# Reading a nanobody interface on a DUF2007 domain-containing protein

Target, a DUF2007 domain-containing protein from Sphingomonadales: MPLVELSRYYDRFAADVARSRLEAEGIGAVLFDTEVWAGMGMLMPVRLMVLDEDADAARTLLETSA

Starting nanobody, numbered sequentially from its first residue: QVQLQESGGGLVQAGGSLRLSCATSTHLSSIFIIAWFRQAPGKEREFVAVLVLKYGETDYANSVKNRFTISRDNAKNTVYLQMNSLKPEDTAVYYCAASNRAYVSWYSSYYDNWGQGTQVTVSS

Structure prediction before any mutation:
Amino acid sequence: MPLVELSRYYDRFAADVARSRLEAEGIGAVLFDTEVWAGMGMLMPVRLMVLDEDADAARTLLETSA
Amino acid sequence: QVQLQESGGGLVQAGGSLRLSCATSTHLSSIFIIAWFRQAPGKEREFVAVLVLKYGETDYANSVKNRFTISRDNAKNTVYLQMNSLKPEDTAVYYCAASNRAYVSWYSSYYDNWGQGTQVTVSS
């Protein structure tokens, strides 16, 4: 049930492309653009989130497509 | 396009509690995200809380974490914001917003549908 972070993107377009690739293969994915990164960042990364149970399949899919 | 109506605002003393409601014109199952924002006079609309309805995932602004809780009642097509330990700085118009995009954002520009707002005033 819980969502876990699969990857981070500093380009919102690239994040949406990755999310769309996962959805096309039936893997639910959500982008999170919610954190103020006070440490090092002048950029706010977009986090690609999937169900924990889908994480391995999602990772394999995105790496193979690259 | 989903229509949203907030209610439950009012005047409350500091330390008090208030529950806001966001009634939706469609079943909650047809909505991906409901979020709460607030706007104090002279300030920009700021993120308060979000619920990803499909997954039950929530997130909160740091200023309200551990004091506010977002929840839902599917039978009533309503999302709630329970506000406890209220402070004068919580005084604002509170808005609910909805999106069907799979994109959770603290930025108000990412939300397509908004309610009219409900005033919350916290007196000291």
């Amino acid at each position: 049930m819980p969502l876990v972070e699969l990857s981070r993107y500093y380009d919102r377009f690239a994040a949406d492309v990755a999310r769309s690739r996962l959805e096309a293969e039936g893997i639910g994915a959500v982008l999170f653009d919610t954190e103020v990164w006070a440490g090092m960042g002048m950029l706010m990364p977009v986090r690609l989130m999937v169900l924990d149970e889908d994480a391995d399949a999602a990772r394999t899919l995105l790496e193979t497509s690259a | 396009q989903v229509q949203l109506q907030e209610s439950g605002g009012g005047l409350v003393q500091a330390g008090g509690s208030l529950r806001l409601s966001c009634a939706t014109s469609t079943h909650l199952s047809s909505i991906f995200i409901i979020a709460w924002f607030r706007q104090a006079p002279g300030k920009e609309r700021e993120f308060v809380a979000v619920l990803v309805l499909k997954y039950g995932e929530t997130d909160y602004a740091n200023s309200v974490k551990n004091r506010f809780t977002i929840s839902r009642d599917n039978a009533k097509n309503t999302v709630y914001l329970q506000m406890n330990s209220l402070k004068p700085e919580d005084t604002a118009v509170y808005y609910c917003a909805a999106s069907n995009r799979a994109y959770v954002s603290w930025y108000s520009s990412y939300y397509d549908n908004w309610g009219q707002g409900t005033q919350v005033t916290v007196s000291s």

All structures here are computed, and each reported effect rests on how a structure prediction model scores the interface, not on a measurement.

## 1. Tyrosine 103 to phenylalanine

This substitution sits in CDR3, the binder's third variable loop. Against the reference, meaning the best design so far and here the starting one, the candidate is predicted to be worse. In the reference, the binder's Tyr103 hydrogen-bonds to the target's Arg12 and Asp33 and packs against Leu31 and Asp33. The model doesn't settle on a reliable placement for the candidate, so its new contacts can't be read. Phenylalanine keeps the ring but has no hydroxyl, so losing those hydrogen bonds is a plausible reason. The reference stays as it was.

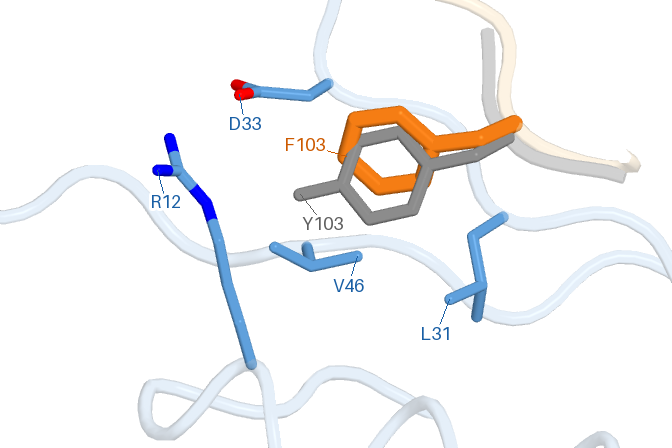
Tyrosine 103 to phenylalanine, with the old side chain in gray, the new one in orange and target residues including Arg12, Leu31 and Asp33 in blue. In every panel, a dashed line is a polar contact in that particular model; the text goes by what most predictions agree on, which may be fewer bonds.

## 2. Tyrosine 110 to proline

Also in CDR3, this substitution replaces a large polar aromatic with a rigid, compact residue. The predicted strength of binding shrinks. The binder's Tyr110 hydrogen-bonds to Arg12, on a helix of the target. No dependable pose emerges with proline, but its side chain can't form a hydrogen bond, which may account for the drop. Tyrosine 110 is kept.

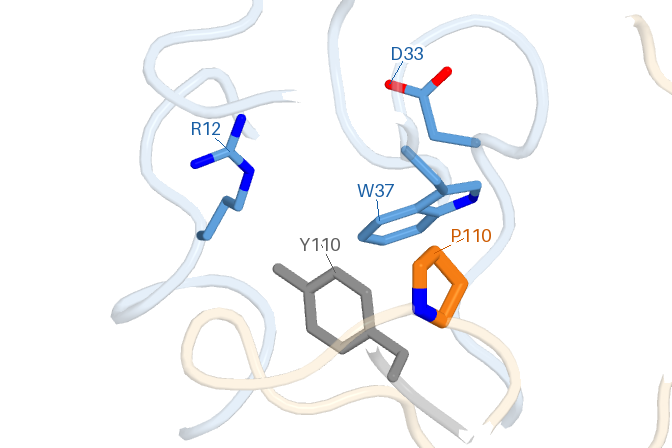
Tyrosine 110 to proline, shown with the target's Arg12, Asp33 and Trp37.

## 3. Tyrosine 103 to methionine

Here position 103 receives a flexible, mostly hydrophobic side chain. I'd call this candidate a loser for binding the target, on the model's prediction. Tyr103 in the reference both packs against the target's Leu31 and Asp33 and hydrogen-bonds to Arg12 and Asp33. Methionine could in principle still pack, but it has no hydroxyl to replace tyrosine's, a likely weakness beside two charged residues. Its own contacts remain unknown, as the modelled pose is uncertain. The reference is unchanged.

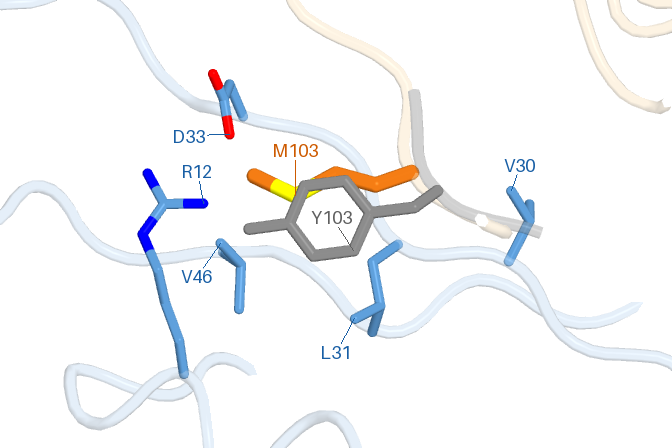
Tyrosine 103 to methionine, shown with target residues including Arg12, Leu31 and Asp33.

## 4. Valine 104 to proline

Valine 104 is the next residue along CDR3. After the change to proline, the predicted affinity for the target is lower. In the reference, the backbone of Val104 hydrogen-bonds with the backbone of the target's Leu31 and Asp33, while its side chain packs on the target's Phe32. Proline has no backbone N–H, so it is probably a poor fit for a residue that relies on backbone hydrogen bonds. The model gives no trustworthy pose to confirm this. Valine stays.

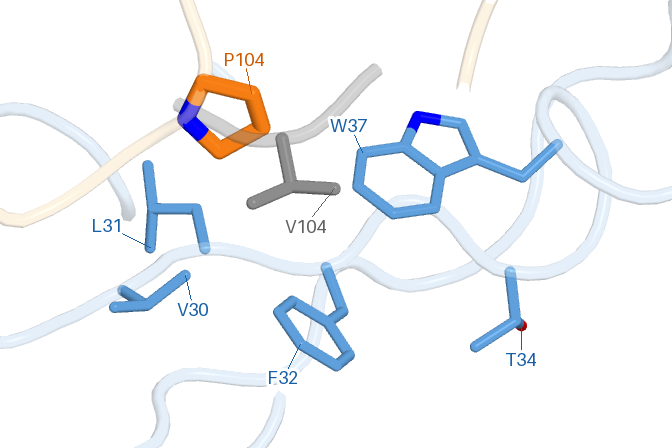
Valine 104 to proline, shown with target residues including Leu31, Phe32 and Thr34.

## 5. Tyrosine 110 to glycine

This substitution removes the side chain at position 110 almost entirely. The candidate should bind the target less tightly than the reference, according to the prediction. What goes is the binder's Tyr110 and its hydrogen bond to the target's Arg12. Glycine has no side chain to offer in return, which is the simplest explanation, though the candidate's pose is too uncertain to inspect. The reference carries on with tyrosine.

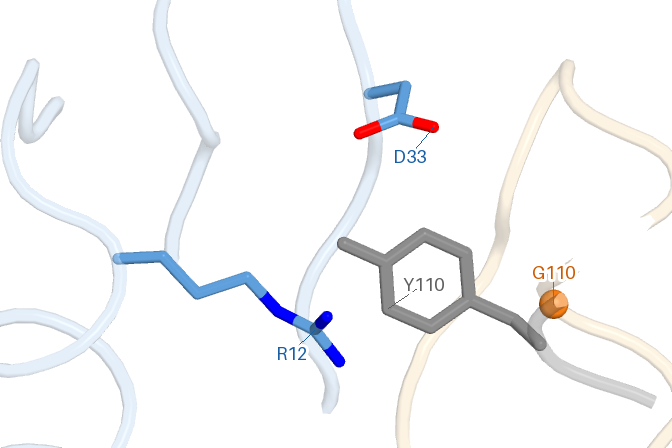
Tyrosine 110 to glycine, shown with the target's Arg12 and Asp33.

## 6. Glutamate 57 to asparagine

Position 57 lies in CDR2, the second variable loop, and the substitution trades a negative charge for a neutral amide. Against the reference, the candidate is predicted to be better. Glu57 packs on the target's Leu3 and Phe32. Asn57 keeps both contacts, adds packing on Pro2, and its side chain hydrogen-bonds to the backbone of Leu3. A neutral polar group that can make this bond without bringing a charge to a largely hydrophobic patch is a reasonable explanation. Asparagine 57 is carried forward in the new reference.

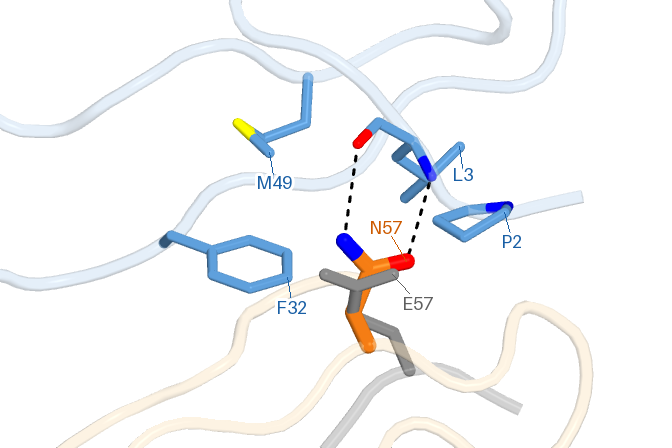
Glutamate 57 to asparagine, shown with the target's Pro2, Leu3, Phe32 and Met49.

## 7. Valine 104 to isoleucine

This substitution adds just one carbon to the side chain at position 104. Even so, the predicted strength of binding shrinks by a large margin. Val104 packs on the target's Phe32 while its backbone pairs with Leu31 and Asp33. Isoleucine is equally hydrophobic in character, so polarity is an unlikely culprit; the extra bulk may not fit. Without a confident model of the candidate, that remains a guess. The reference keeps valine.

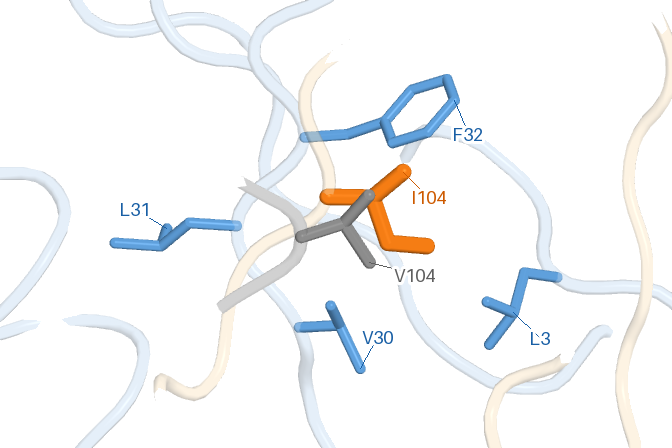
Valine 104 to isoleucine, shown with the target's Leu3, Val30, Leu31 and Phe32.

## 8. Valine 104 to tyrosine

The same position now takes a large aromatic side chain. I'd call this a heavy loser for binding the target, again as a prediction. The contacts at stake are those of Val104: backbone hydrogen bonds with the target's Leu31 and Asp33, and packing on Phe32. Tyrosine is far larger than valine, so crowding is a natural suspicion, but the model finds no pose for it that can be relied on. Valine 104 remains.

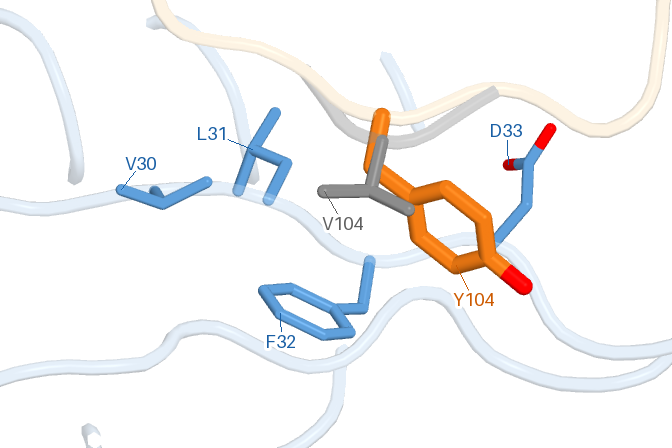
Valine 104 to tyrosine, with the candidate laid onto the earlier design's pose beside the target's Val30, Leu31, Phe32 and Asp33.

## 9. Valine 52 to glutamate

Valine 52 is in CDR2, and the substitution puts a negative charge in place of a small hydrophobic group. After it, the predicted affinity for the target is far lower. In the reference, Val52 packs on the target's Phe32. A charged carboxylate is a poor partner for an aromatic hydrophobic side chain, which probably explains the loss, although the candidate's own contacts can't be modelled with confidence. The reference stays put.

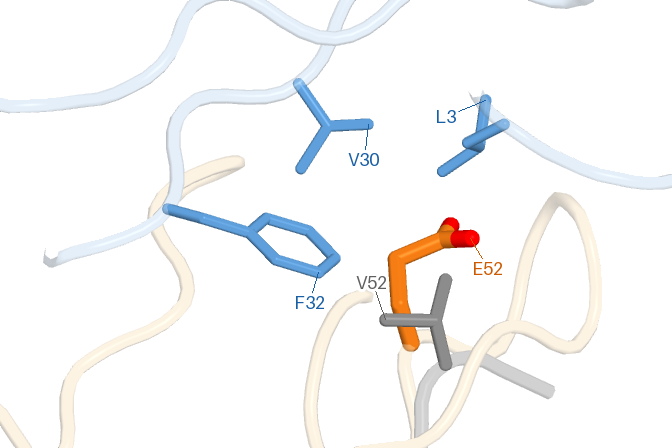
Valine 52 to glutamate, shown with the target's Leu3, Val30 and Phe32.

## 10. Tryptophan 106 to threonine

This CDR3 substitution swaps the bulkiest natural side chain for a small polar one. The candidate should bind the target more tightly than the reference, the model predicts. Trp106 packs on the target's Asp33 and Glu35, with a hydrogen bond from its backbone to Asp33. Thr106 packs on Thr34 instead. Nearby, the binder's Asp59 gains a hydrogen bond to Thr34 and Val104 gains packing on it, while Asn62 loses its contact with Glu35 and Ser105 its hydrogen bond to Asp33. The smaller side chain may let its neighbors settle closer to Thr34. Threonine 106 joins asparagine 57 in the new reference.

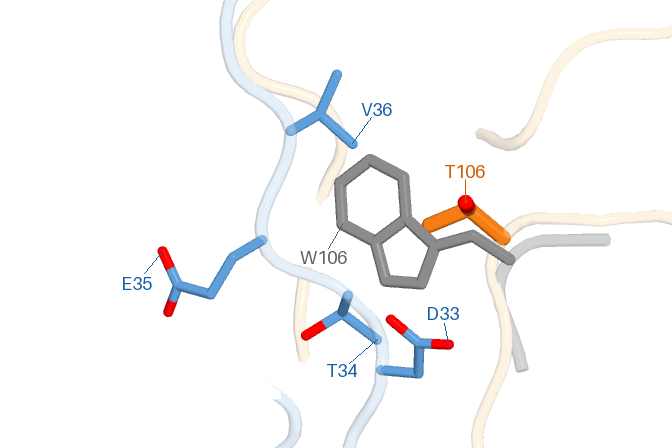
Tryptophan 106 to threonine, shown with the target's Asp33, Thr34, Glu35 and Val36.

## 11. Threonine 106 to aspartate

Position 106 changes again, this time to a residue of similar size with a negative charge. Against the reference, the candidate is predicted to be far worse. Contact isn't what goes missing: Thr106 packs on the target's Thr34, and Asp106 packs on both Thr34 and Val36. The new charge is the more likely problem, since the target has its own negative charge nearby at Asp33. Threonine is retained.

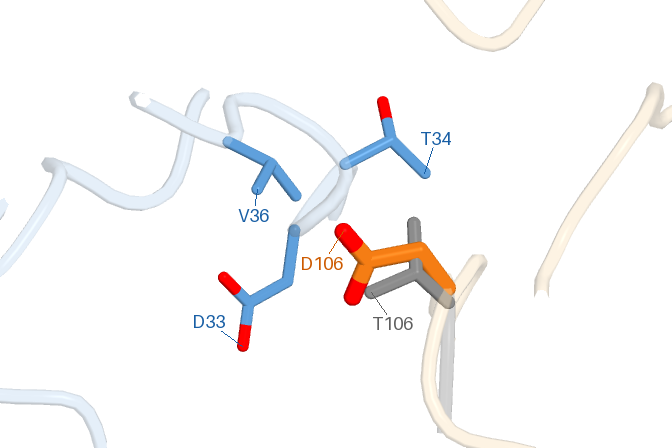
Threonine 106 to aspartate, shown with the target's Asp33, Thr34 and Val36.

## 12. Asparagine 57 to leucine

In CDR2, a polar amide gives way to a hydrophobic side chain of similar size. The predicted strength of binding shrinks sharply. Asn57 packs on the target's Pro2, Leu3 and Phe32 and hydrogen-bonds to the backbone of Leu3. Leu57 still packs on Leu3 and Phe32, but the contact with Pro2 and the hydrogen bond are gone, and the binder's Asp59 loses its salt bridge with the target's Arg47. Leucine can't hydrogen-bond through its side chain, so hydrophobic packing alone seems not to be enough here. The reference keeps asparagine.

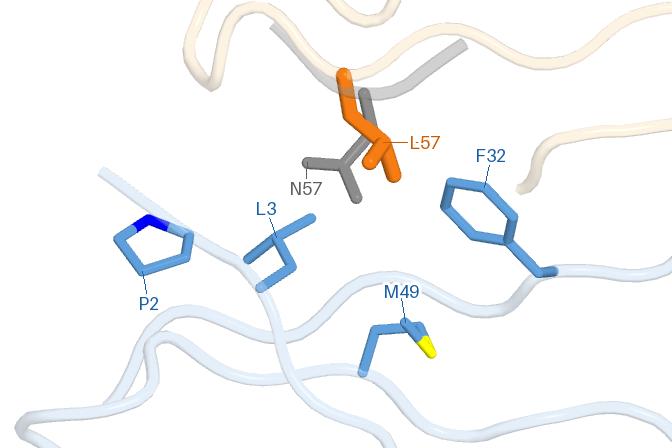
Asparagine 57 to leucine, shown with the target's Pro2, Leu3, Phe32 and Met49.

## 13. Tyrosine 55 to leucine

Tyrosine 55, also in CDR2, is replaced by a smaller side chain with no ring. I'd call this one a clear loser for binding the target, with a large predicted drop. In the reference, Tyr55 packs on the target's Leu3, Val30 and Leu51. Leucine is hydrophobic too, so the difference may lie in the broad aromatic surface that spans all three. The candidate's pose is not firm enough to show which contacts survive. Tyrosine 55 stays.

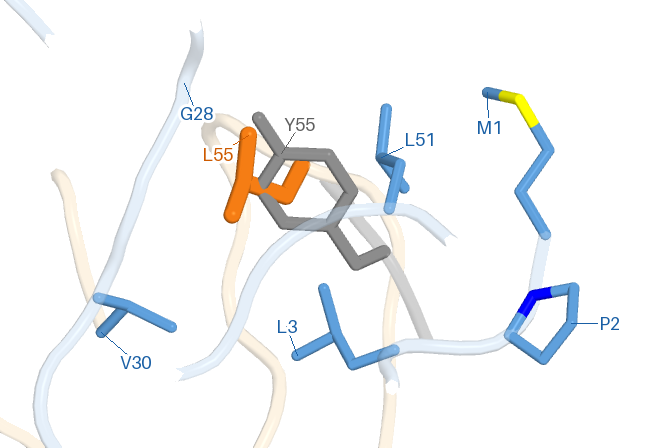
Tyrosine 55 to leucine, shown with target residues including Leu3, Val30 and Leu51.

## 14. Threonine 106 to valine

Valine is close to threonine in shape but lacks its hydroxyl. After this substitution, the predicted affinity for the target is about the same. Thr106 packs on the target's Thr34; Val106 packs on Thr34 and Val36, and its backbone hydrogen-bonds with that of Asp33. These extra contacts bring no clear predicted gain, and the contacts don't explain why. The reference is left with threonine.

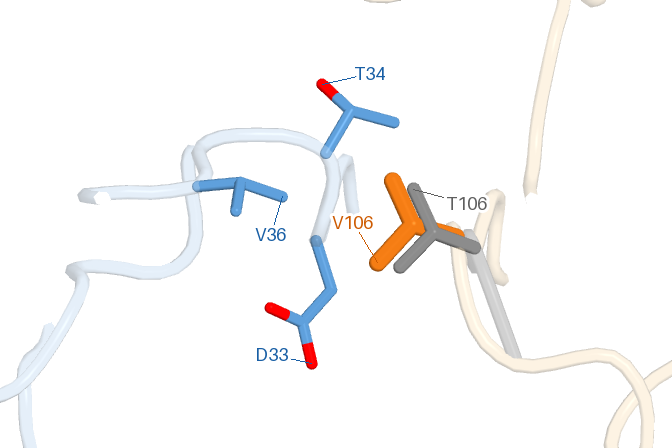
Threonine 106 to valine, shown with the target's Asp33, Thr34 and Val36.

## 15. Alanine 102 to isoleucine

This CDR3 substitution enlarges a small hydrophobic side chain. The candidate should bind the target less tightly than the reference, by the model's estimate. Ala102 packs on the target's Val30, and its backbone hydrogen-bonds with that of Leu31. Ile102 keeps the packing but loses the backbone bond. Elsewhere, the binder's Tyr55 no longer packs on Val30, while Asp59 gains packing on Thr34. The added bulk may disturb the backbone pairing. Alanine is kept.

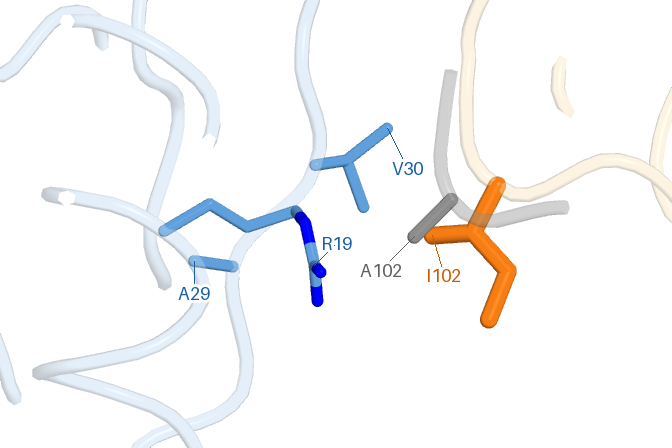
Alanine 102 to isoleucine, shown with the target's Arg19, Ala29 and Val30.

## 16. Phenylalanine 32 to leucine

Phenylalanine 32 of the binder, not to be confused with the target's Phe32, sits in CDR1, the first variable loop. Against the reference, the candidate is predicted to be about equivalent. The binder's Phe32 packs on the target's Val30, whereas Leu32 holds no steady contact with the target. Losing that contact at so little predicted cost suggests it contributes little. The reference keeps phenylalanine.

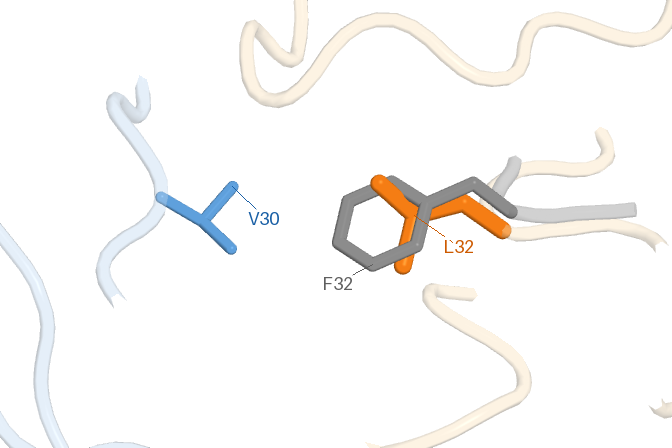
Phenylalanine 32 to leucine in the binder, shown with the target's Val30.

## 17. Tyrosine 103 to isoleucine

Position 103 now takes a branched hydrophobic side chain. The predicted strength of binding shrinks. In this reference, Tyr103 packs on the target's Leu31 and Asp33 and hydrogen-bonds to Asp33. Ile103 packs only on Leu31. With no polar group in its side chain, isoleucine can't restore the hydrogen bond, the likeliest source of the loss. Tyrosine 103 remains.

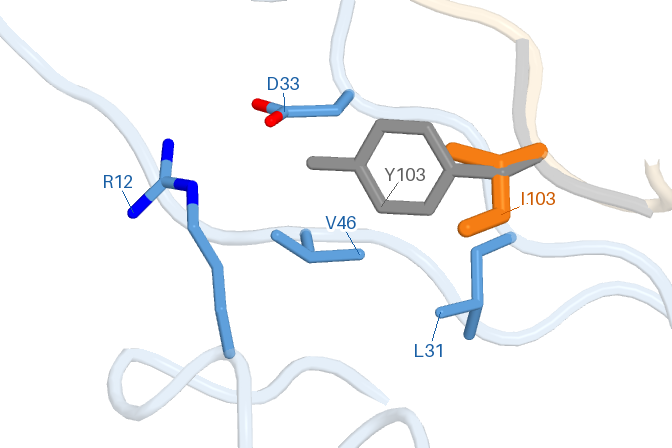
Tyrosine 103 to isoleucine, shown with the target's Arg12, Leu31, Asp33 and Val46.

## 18. Alanine 102 to arginine

Here a small hydrophobic residue becomes a long, positively charged one. I'd call this candidate a winner for binding the target, as far as the prediction goes. Arg102 keeps the backbone hydrogen bond with the target's Leu31, but the packing of Ala102 on Val30 disappears, as does that of the binder's Tyr55 on the same residue. The listed contacts show losses and no gains, so they don't explain the improvement. Arginine 102 is carried forward.

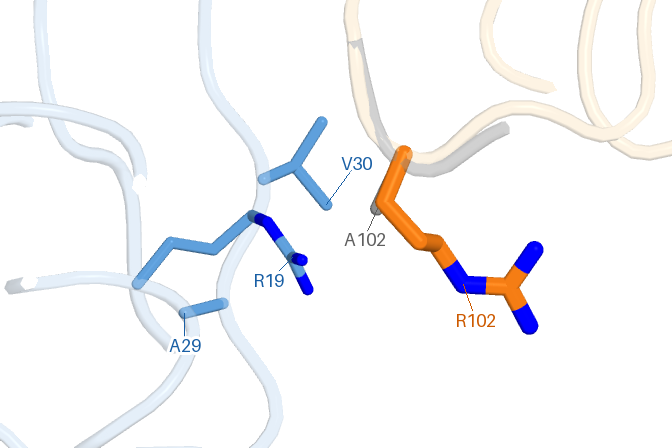
Alanine 102 to arginine, shown with the target's Arg19, Ala29 and Val30.

## The final design

The best design overall combines asparagine 57, threonine 106 and arginine 102. It is predicted to bind far better than the starting nanobody, with a confidently modelled interface.

Final nanobody: QVQLQESGGGLVQAGGSLRLSCATSTHLSSIFIIAWFRQAPGKEREFVAVLVLKYGNTDYANSVKNRFTISRDNAKNTVYLQMNSLKPEDTAVYYCAASNRRYVSTYSSYYDNWGQGTQVTVSS

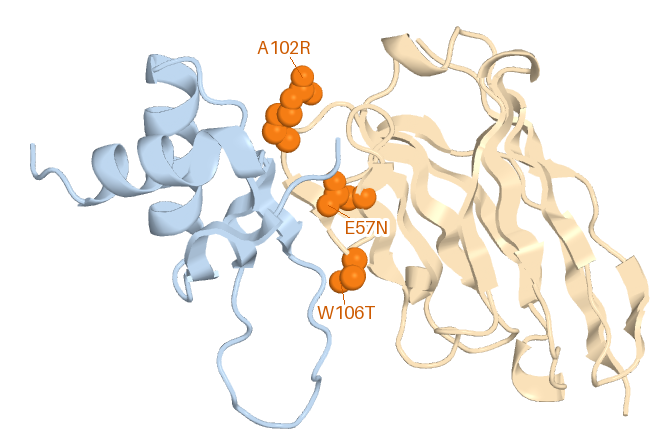
The whole final complex, with the target in pale blue, the binder in pale orange and the side chains that differ from the start as orange spheres.

## What this target wants from a binder

The predictions favor a CDR3 that pairs with the target's strand at Leu31 and Asp33. Position 104 calls for valine: proline, isoleucine and tyrosine all fare worse. Position 103 calls for tyrosine, which combines packing with hydrogen bonding; phenylalanine, methionine and isoleucine all fall short. Tyrosine is also favored at 110 over proline or glycine, though that was tested only in the starting design, and its bond to Arg12 is not among the final design's modelled contacts.

In CDR2, the hydrophobic patch around Leu3 and Phe32 favors asparagine at 57, which packs and hydrogen-bonds, over glutamate or leucine. Tyrosine suits 55 better than leucine, and valine suits 52 better than glutamate. Asp59 is worth protecting for its modelled salt bridge with Arg47, although it was never varied itself.

Near Thr34, position 106 favors a compact, uncharged side chain: threonine and valine look equivalent, while tryptophan does worse and aspartate much worse. At 102, arginine is favored over alanine, and isoleucine trails both, for reasons the contacts only partly reveal. Binder position 32 seems tolerant, at least of leucine.

The main things to avoid are negative charges at 52, 57 and 106, extra bulk at 104, and hydrophobic replacements that give up a hydrogen bond at 57 or 103.